# Mutating a minibinder against SecB

The target is the protein-export protein SecB from Gammaproteobacteria.

Target sequence: MAEQKTDGIDTNPVTVALQRVYVKDSSFEAPNSPAIFSGEWRPNVSLNIATKTSELGDGAYEAVLSLTTEAKQGDKTAFLIEVEQAGVFILKGLQAEDLQRALITFCPQQLYPYAREVVADMSTKGGFPALQLQPVNFDAVAAEAIRRQQQEQPAQPDAAPEASH

Starting binder: KQKIRLKNSKDSDNYFVILFNYDSETGEEVLAVIWPDGDDLYVYVKNDKESGDFKVPKSDIDELLEKLEEYGVDTDLFEFVLED

Modelled complex:
């Protein structure tokens, strides 16, 4: 096997692996059941997502994607779901910029489908139709934030388009 | 009610928060990336109409919430918690 055939510039092997996937915490609340079931099911859905990573050593990182969603029927909460979806990632052989990008975008992107399934499962268990969350593109969003963070360390100005960040 | 945890440590770390707020009634999306750095939080935020960036002190979560509301985030659904 010729691992070093790509372009001949960087021969160090890169390891990107998801070693373990698990829920660290979850909750479900349905404060207005059973009365909420008598209405027509047309929920307004709100979704909040937060992520963080922690270094475990030896190229291992724990990424946690915290997902909170609320379904309202009219002005009443039908249910509120919280999920802390975690994974242990092995990220080796990456330059600092690529490692940072992987932690910020790749890791949560891999975890989101698992968290989405937990939400669908919990909503069904609550007696509601399964809530199917829409996809989220973490790479598109975080790319701008990563670029800004890497460039702004020296400058402290505000306002002016080029001078502020 | 819902807790979004922000790192209080001043040490360099690969830590950030992505906040995605979606309202199915209006179809509005707001996406924010929050990056702790020292005593400050750097924020990039985007909704369907505009994007912006700003910096707030970690000690002033109310300012963070106010600015996010200007971009359409429903701040009644969550709170920020500084954690060590």
């Amino acid at each position: 096997m010729a691992e070093q055939k790509t372009d001949g510039i960087d021969t160090n092997p890169v390891t990107v692996a998801l070693q373990r996937v698990y829920v660290k915490d979850s909750s479900f609340e349905a404060p207005n059941s059973p009365a909420i079931f008598s209405g027509e099911w047309r929920p307004n859905v709100s979704l909040n997502i937060a992520t963080k990573t922690s270094e475990l050593g030896d190229g291992a990182y724990e990424a946690v994607l915290s997902l909170t969603t609320e379904a309202k029927q009219g002005d009443k909460t039908a249910f509120l779901i919280e999920v802390e979806q975690a994974g242990v990632f092995i990220l080796k052989g990456l330059q600092a910029e690529d490692l940072q990008r992987a932690l910020i975008t790749f890791c949560p992107q891999q975890l989101y489908p698992y968290a989405r399934e937990v939400v669908a499962d919990m909503s069904t268990k609550g007696g509601f139709p399964a809530l199917q969350l829409q996809p989220v593109n973490f790479d598109a969003v975080a790319a701008e934030a990563i670029r800004r963070q890497q460039q702004e360390q020296p400058a402290q100005p505000d306002a002016a388009p080029e001078a502020s960040h | 009610k819902q807790k979004i945890r922000l790192k209080n440590s001043k040490d360099s770390d690969n830590y950030f928060v992505i906040l995605f707020n979606y309202d199915s009634e209006t179809g509005e999306e707001v996406l924010a990336v929050i990056w702790p750095d020292g005593d400050d939080l750097y924020v990039y935020v985007k909704n369907d109409k505009e994007s912006g960036d700003f910096k707030v002190p970690k000690s002033d979560i109310d300012e963070l919430l106010e600015k996010l509301e200007e971009y359409g985030v429903d701040t009644d659904l969550f709170e920020f918690v500084l954690e060590d």

All structures and binding outcomes here come from computed models of the complex, and none has been measured.

## Val17Glu and Tyr44Phe

With Val17Glu and Tyr44Phe, predicted binding is about on par with that of the starting design, which stays the running best. Binder residue 17, formerly grazing the target, now hydrogen-bonds to target Asn48 and rests against Ala50. Residue 44 leaves Glu144 and Arg148 on a target helix for nearby Val141. The pose also shifts, so these contacts may reflect a rearrangement more than a gain.

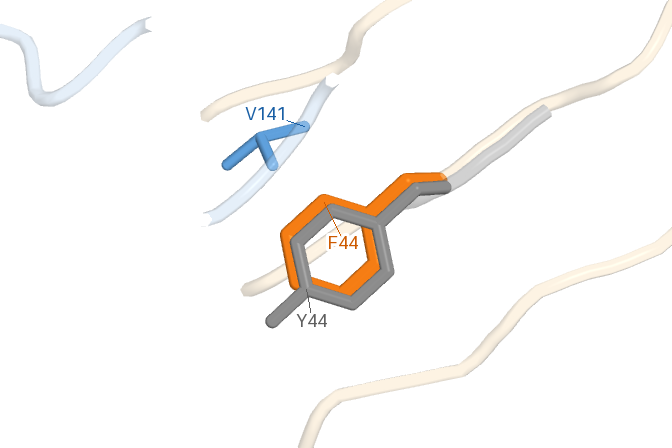
Tyr44Phe near target Val141, with the old binder laid onto the new pose (old side chain gray, new orange, target residues blue). In every panel, a dashed line is a polar contact in that particular model; the discussion ignores those that don't recur across predictions.

## Arg5Ile

No real effect on affinity is expected from Arg5Ile, and it is not kept. Neither side chain, on the binder's first strand, makes a steady target contact, which probably explains why losing the charge matters so little.

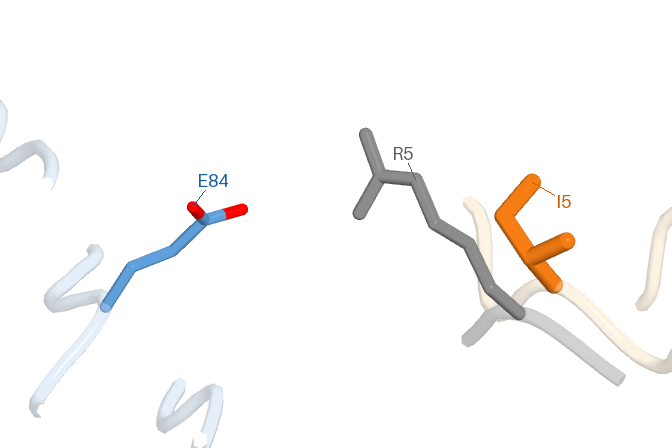
Arg5Ile, shown with target Glu84.

## Asp13Lys and Ile18Phe

The Asp13Lys and Ile18Phe variant is a predicted improvement and becomes the running best. Binder loop residue 13 has no steady contact with either charge. On the second strand, Ile18 touched target Phe138, whereas Phe18 also reaches Thr51 and Val141 and makes a backbone hydrogen bond to Thr51. The ring plausibly fills this largely hydrophobic site better, though neither mutation is tested alone.

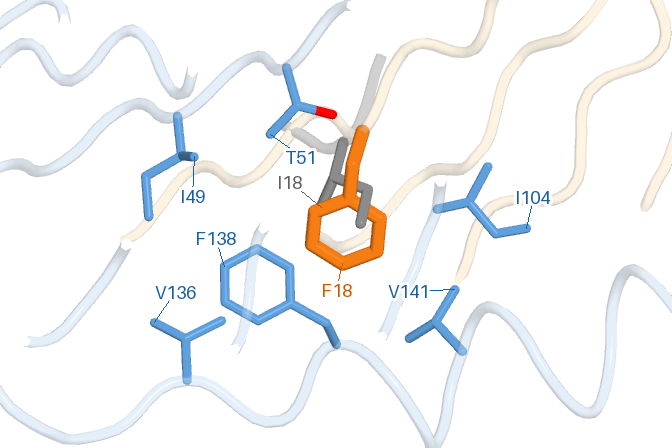
Ile18Phe among target Ile49, Thr51, Ile104, Val136, Phe138 and Val141.

## Tyr15Glu

With Tyr15Glu, modelled binding improves, and the mutation is carried forward. The binder's loop tyrosine lay against target Lys52 and Thr53, while the glutamate has no steady partner, so local contacts do not explain the gain. An acid may suit the neighborhood of Lys52, and later models do show a salt bridge between them.

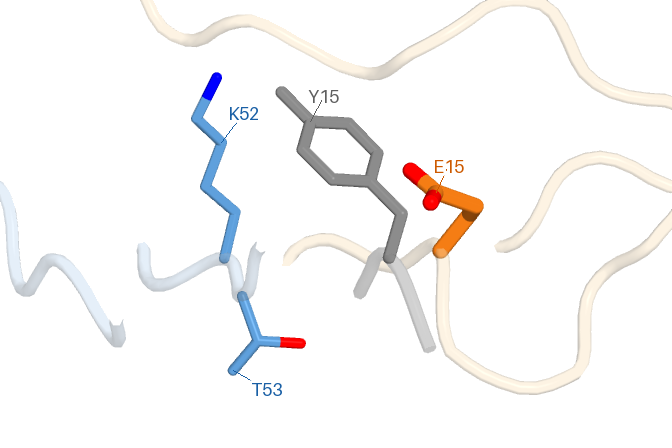
Tyr15Glu beside target Lys52 and Thr53.

## Gln2Ile

Predicted binding after Gln2Ile is better than that of the running best, so this variant takes over. On the binder's first strand, Gln2 hydrogen-bonded to target Thr68 and, through its backbone, to Glu82. Ile2 instead nestles against target Ile49, Ala50, Ser66 and Leu67, and binder Phe16 gains backbone pairing with target Thr53. Covering this mostly nonpolar patch seems worth more than the lost polar bonds.

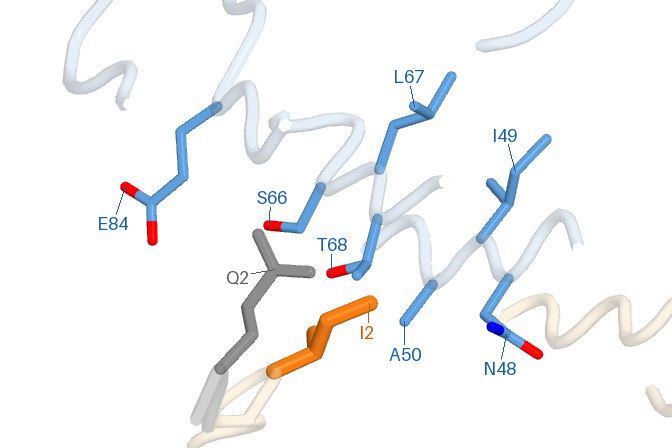
Gln2Ile with target Ile49, Ala50, Ser66, Leu67, Thr68 and their neighbors.

## Arg5Trp and Tyr22Thr

The expected effect of Arg5Trp and Tyr22Thr on affinity is strongly detrimental, and both are dropped. The binder keeps its backbone bonds from residue 5 to target Lys52 and from residue 22 to target Leu47, and Thr22 even adds packing there. Elsewhere, binder Phe20 loses target Leu47 and binder Tyr44 loses target Val141. This suggests wider disturbance, which cannot be assigned to either mutation.

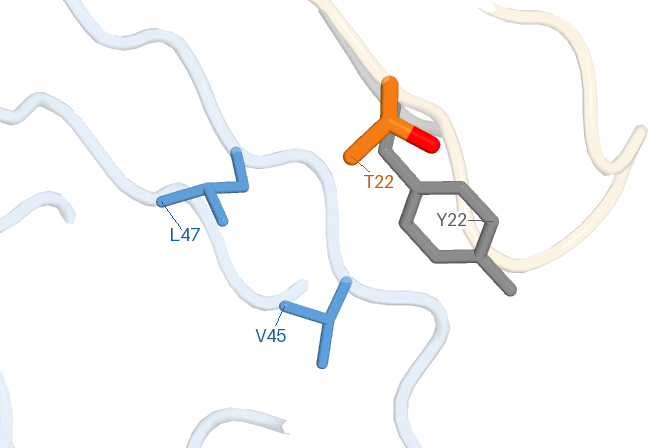
Tyr22Thr beside target Val45 and Leu47.

## Phe20Tyr and Glu25Ala

The Phe20Tyr and Glu25Ala variant is predicted to be an equivalent binder and is not adopted. Binder Tyr20 retains the phenylalanine's packing against target Leu47, Ile49 and Val136, along with its backbone pairing to Ile49. Binder Ala25 touches target Asn44 as the glutamate did. The added hydroxyl and the lost charge both appear tolerated.

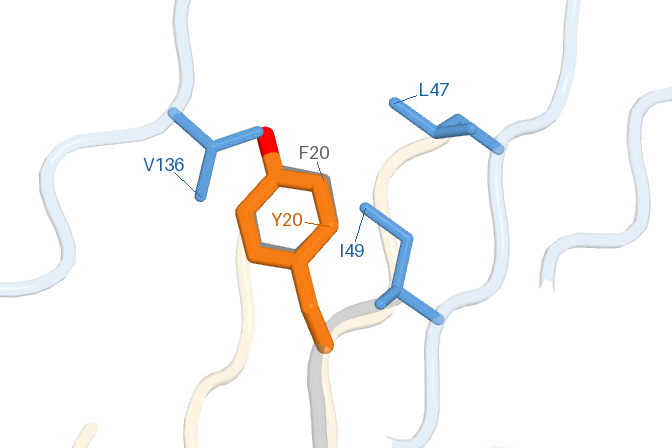
Phe20Tyr against target Leu47, Ile49 and Val136.

## Phe16Tyr and Glu25Ser

With Phe16Tyr and Glu25Ser, computed binding improves, and both enter the running best. Binder Tyr16 still pairs with the backbone of target Thr53 and lies against helix residues Gln100, Leu103 and Ile104, while binder Ser25 stays by target Asn44. The gains are elsewhere: binder Leu6, Asn14 and Trp35 reach target Lys52, Tyr61 and Ile104, respectively. The complex may seat more snugly, but neither mutation can be singled out.

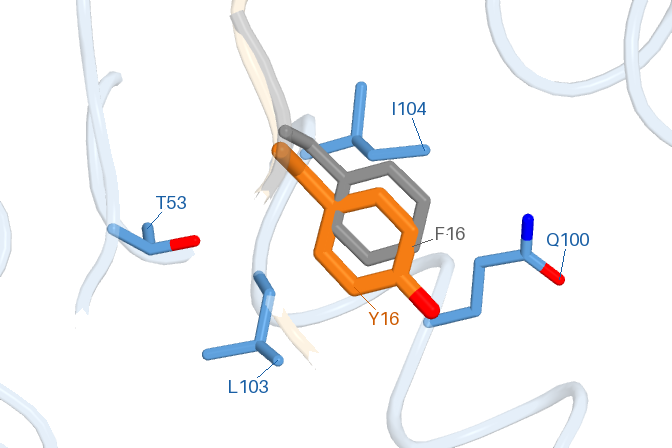
Phe16Tyr with target Thr53, Gln100, Leu103 and Ile104.

## Lys55Val

After Lys55Val, predicted binding falls below that of the running best, which stands. On the binder's fifth strand, the lysine only brushed target Gln149, and the valine only brushes Ala155. Such marginal contacts explain little. The cost may be indirect, since binder Leu6, Asn14 and Phe18 lose touch with target Lys52, Tyr61 and Val136, respectively.

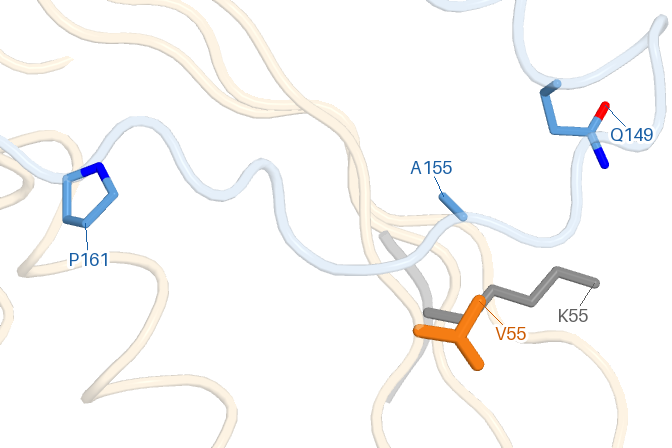
Lys55Val near target Gln149, Ala155 and Pro161.

## Val17Phe

Val17Phe is expected to cut affinity sharply and is set aside. Binder Val17 hardly met target Thr51 and Lys52. The phenylalanine leans on Lys52, but binder Leu6 loses that same residue, and binder Tyr16 loses a backbone bond to target Thr53. A rigid ring may crowd the paired strands, whereas the flexible glutamate was accommodated earlier, albeit in a shifted pose.

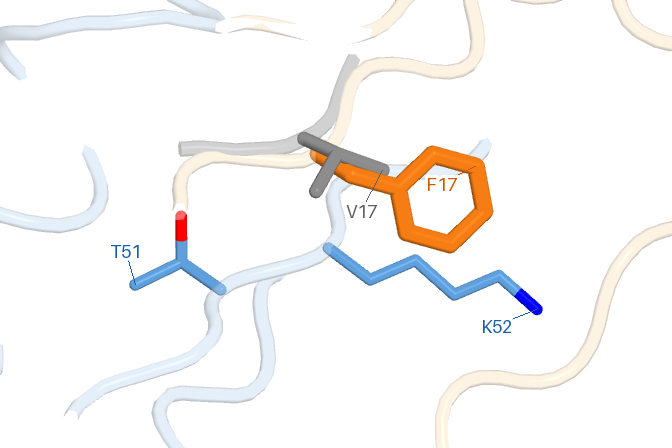
Val17Phe beside target Thr51 and Lys52.

## Ser24Tyr and Asp37Lys

The predicted verdict on Ser24Tyr with Asp37Lys is a greatly impaired binder, so neither is kept. In its binder loop, Ser24 hydrogen-bonded to target Asn44 and the Val45 backbone. Tyr24 keeps only the backbone pairing from that network and stretches to target Leu47, Leu133 and Gln134, while binder Lys37 forms a salt bridge with target Glu152. The pose shifts, and binder Leu6 and Glu15 lose target Lys52. The new contacts apparently fail to repay that displacement.

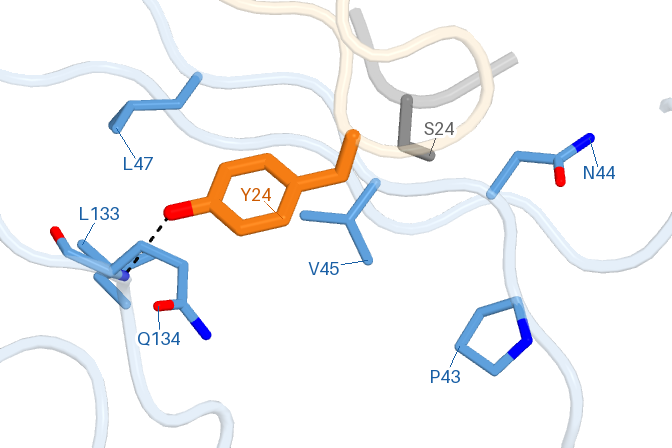
Ser24Tyr with target Pro43, Asn44, Val45, Leu47, Leu133 and Gln134.

## Ile2Tyr and Arg5Gln

With Ile2Tyr and Arg5Gln, modelled binding weakens greatly, and the running best is unchanged. Binder Tyr2 touches target Ala50 and Ser66 but gives up the isoleucine's contacts with Ile49 and Leu67. Binder Gln5 preserves the backbone bond to target Lys52. A poorly fitting ring at position 2 is the likelier cause, though the mutations are not separated.

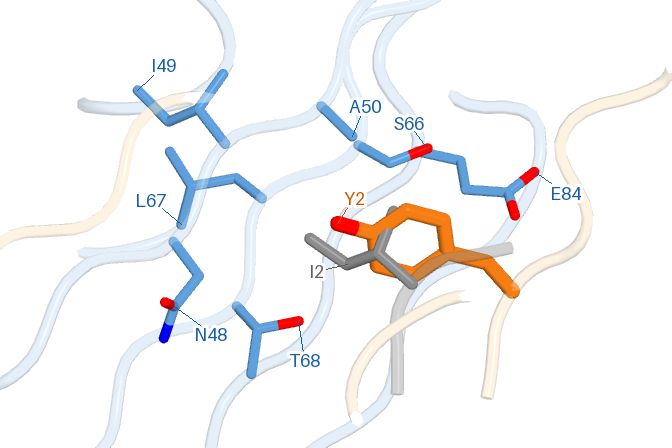
Ile2Tyr with target Ile49, Ala50, Ser66, Leu67 and their neighbors.

## Tyr42Phe

Predicted binding after Tyr42Phe is on par with that of the running best, which is retained. This residue on the binder's fourth strand loses its hydrogen bond to the backbone of target Ala145, but the ring still covers Ala145 and Gln149 and now meets Arg148. The hydroxyl therefore looks dispensable.

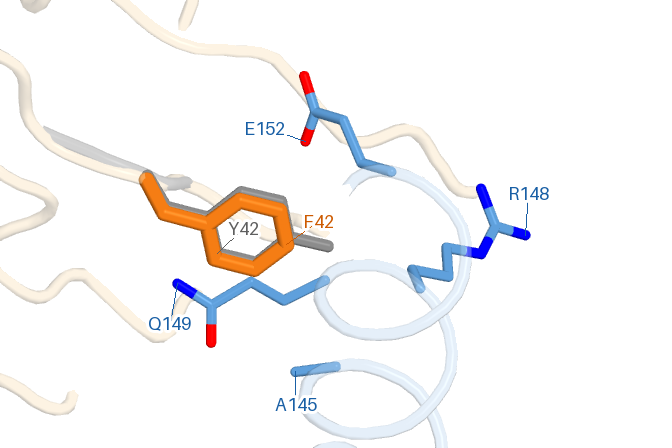
Tyr42Phe with target Ala145, Arg148, Gln149 and Glu152.

## Val17Phe and Phe20Gly

The expected effect of Val17Phe with Phe20Gly is a large loss of affinity, and the pair is dropped. Binder Phe17 again meets target Lys52 as binder Leu6 loses it. Binder Gly20 keeps its backbone pairing but forfeits all packing against target Leu47, Ile49 and Val136. Vacating that hydrophobic patch is probably costly, but Val17Phe did badly by itself, so the glycine's share is unknown.

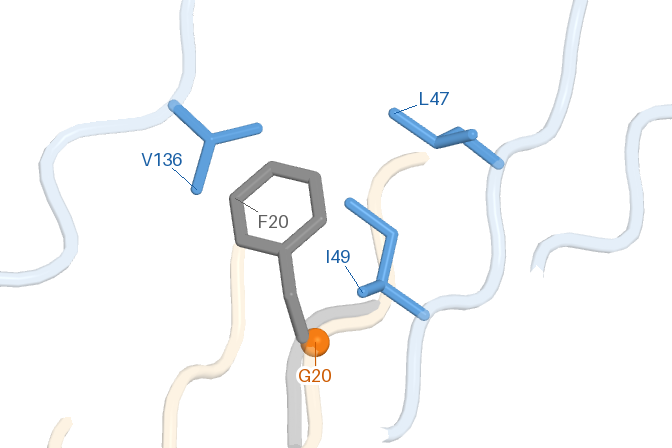
Phe20Gly with target Leu47, Ile49 and Val136.

## Ser25Leu and Tyr42Pro

The Ser25Leu and Tyr42Pro variant is predicted to be a far poorer binder and is not kept. The complex cannot be modelled reliably, so there are no new contacts to read. Previously, binder Ser25 touched target Asn44, and binder Tyr42 lay against target Ala145 and Gln149. Proline lacks the amide hydrogen used in strand pairing and could disrupt the binder's sheet, although the leucine may contribute.

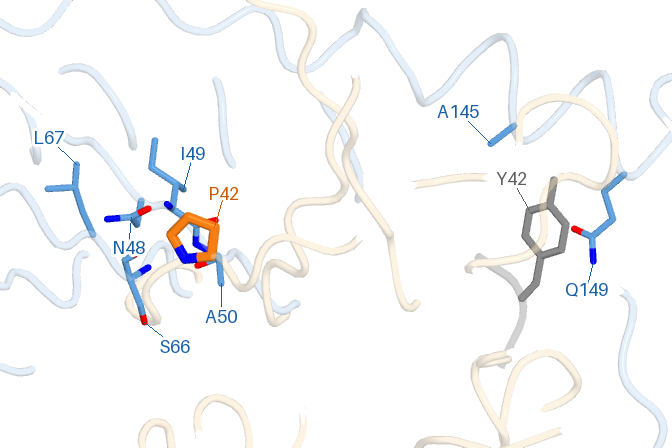
Tyr42Pro, with the variant laid onto the earlier design's pose and target Ile49, Leu67, Ala145 and Gln149 among the residues drawn.

## Ser51Glu and Lys55Phe

With Ser51Glu and Lys55Phe, computed binding holds steady, and neither is adopted. Binder residue 51, on the fifth strand, exchanges a hydrogen bond to target Arg148 for a salt bridge, but also brings its negative charge close to target Glu144. Attraction and repulsion may cancel. Binder Phe55 settles against target Gln153 and Pro154 without evident net benefit.

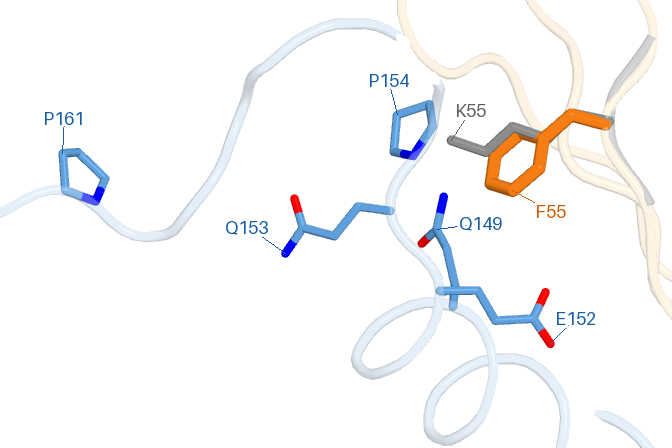
Lys55Phe near target Gln149, Glu152, Gln153, Pro154 and Pro161.

## Tyr16Phe and Phe18Tyr

Predicted binding after Tyr16Phe and Phe18Tyr is far worse than that of the running best, so both are discarded. Binder residue 16 keeps its contacts. Binder Tyr18 still pairs with target Thr51 and touches Phe138 and Val141, but loses Val136. Since Phe16 served in earlier running bests, I suspect the hydroxyl at 18 suits this hydrophobic site poorly, though the reversion may also cost something.

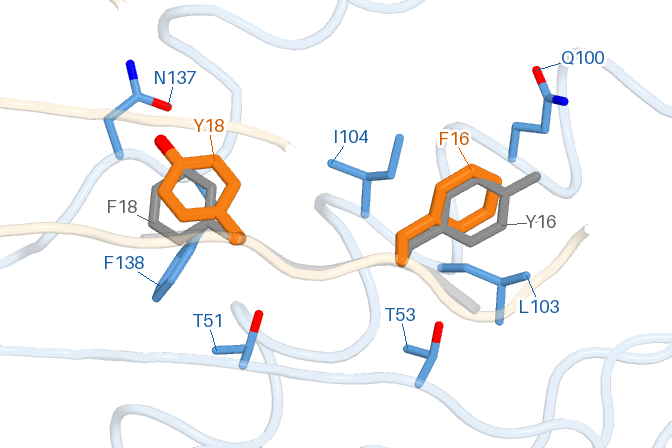
Phe18Tyr and Tyr16Phe with target Thr51, Thr53, Gln100, Leu103, Ile104, Asn137 and Phe138.

## Tyr42Phe and Pro57Lys

Tyr42Phe with Pro57Lys is expected to lower affinity, and the running best stays. Binder Phe42 leaves target Ala145 and lies along Arg148, Gln149 and Glu152. Binder residue 57 has no steady contact before or after. Because Tyr42Phe alone was neutral, Pro57Lys or the combination seems responsible, perhaps through a change in the binder's own shape.

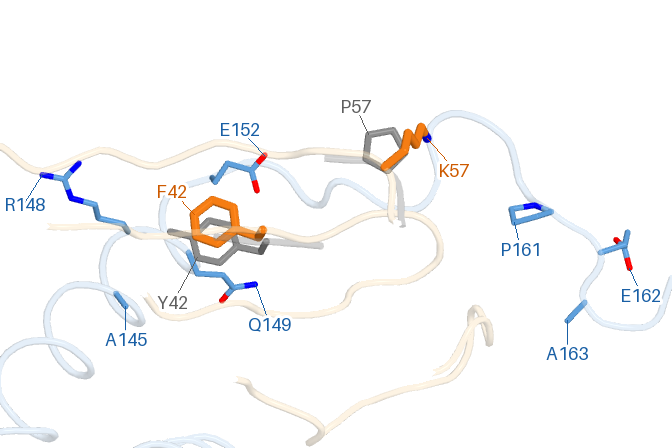
Tyr42Phe and Pro57Lys with target Ala145, Arg148, Gln149, Glu152 and Pro161 to Ala163.

## The final design

The best design overall carries Gln2Ile, Asp13Lys, Tyr15Glu, Phe16Tyr, Ile18Phe and Glu25Ser. It is predicted to bind far better than the starting design, and its interface is modelled with confidence.

Final binder: KIKIRLKNSKDSKNEYVFLFNYDSSTGEEVLAVIWPDGDDLYVYVKNDKESGDFKVPKSDIDELLEKLEEYGVDTDLFEFVLED

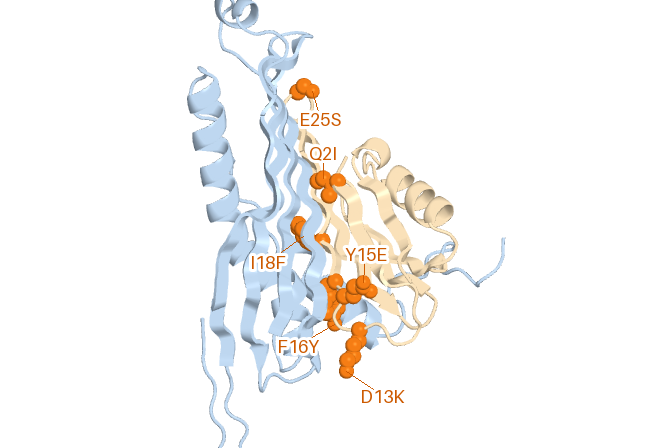
The whole final complex, with the target pale blue, the binder pale orange and side chains that differ from the start as orange spheres.

## What SecB wants from a binder

The predictions favor extending the target's sheet, with the backbones of binder residues 16, 18, 20, 22 and 24 pairing with target Thr53, Thr51, Ile49, Leu47 and Val45. Rings along this binder strand cover the adjoining hydrophobic surface: tyrosine at 16 against target Leu103 and Ile104, phenylalanine at 18 against Val136, Phe138 and Val141, and either ring at 20 against Leu47 and Ile49.

At binder position 2, the models prefer isoleucine, facing target Ile49 and Leu67. Glutamate suits position 15 near target Lys52, and the small, hydrogen-bonding serine at 24 fits beside target Asn44. Binder Trp35, Tyr44 and an aromatic ring at 42 cover the target helix around Ala145, while binder Ser51 and Asp53 engage target Arg148.

The clearest mutations to avoid in the binder are phenylalanine at 17 and, less severely, valine at 55. Tyrosine at 2, 18 or 24, glycine at 20, proline at 42, lysine at 57 and Trp5 with Thr22 are also suspect, though seen only in paired mutations. Overall, the predictions favor side chains that fill hydrophobic sites while leaving the strand pairing and the contacts around target Lys52 intact.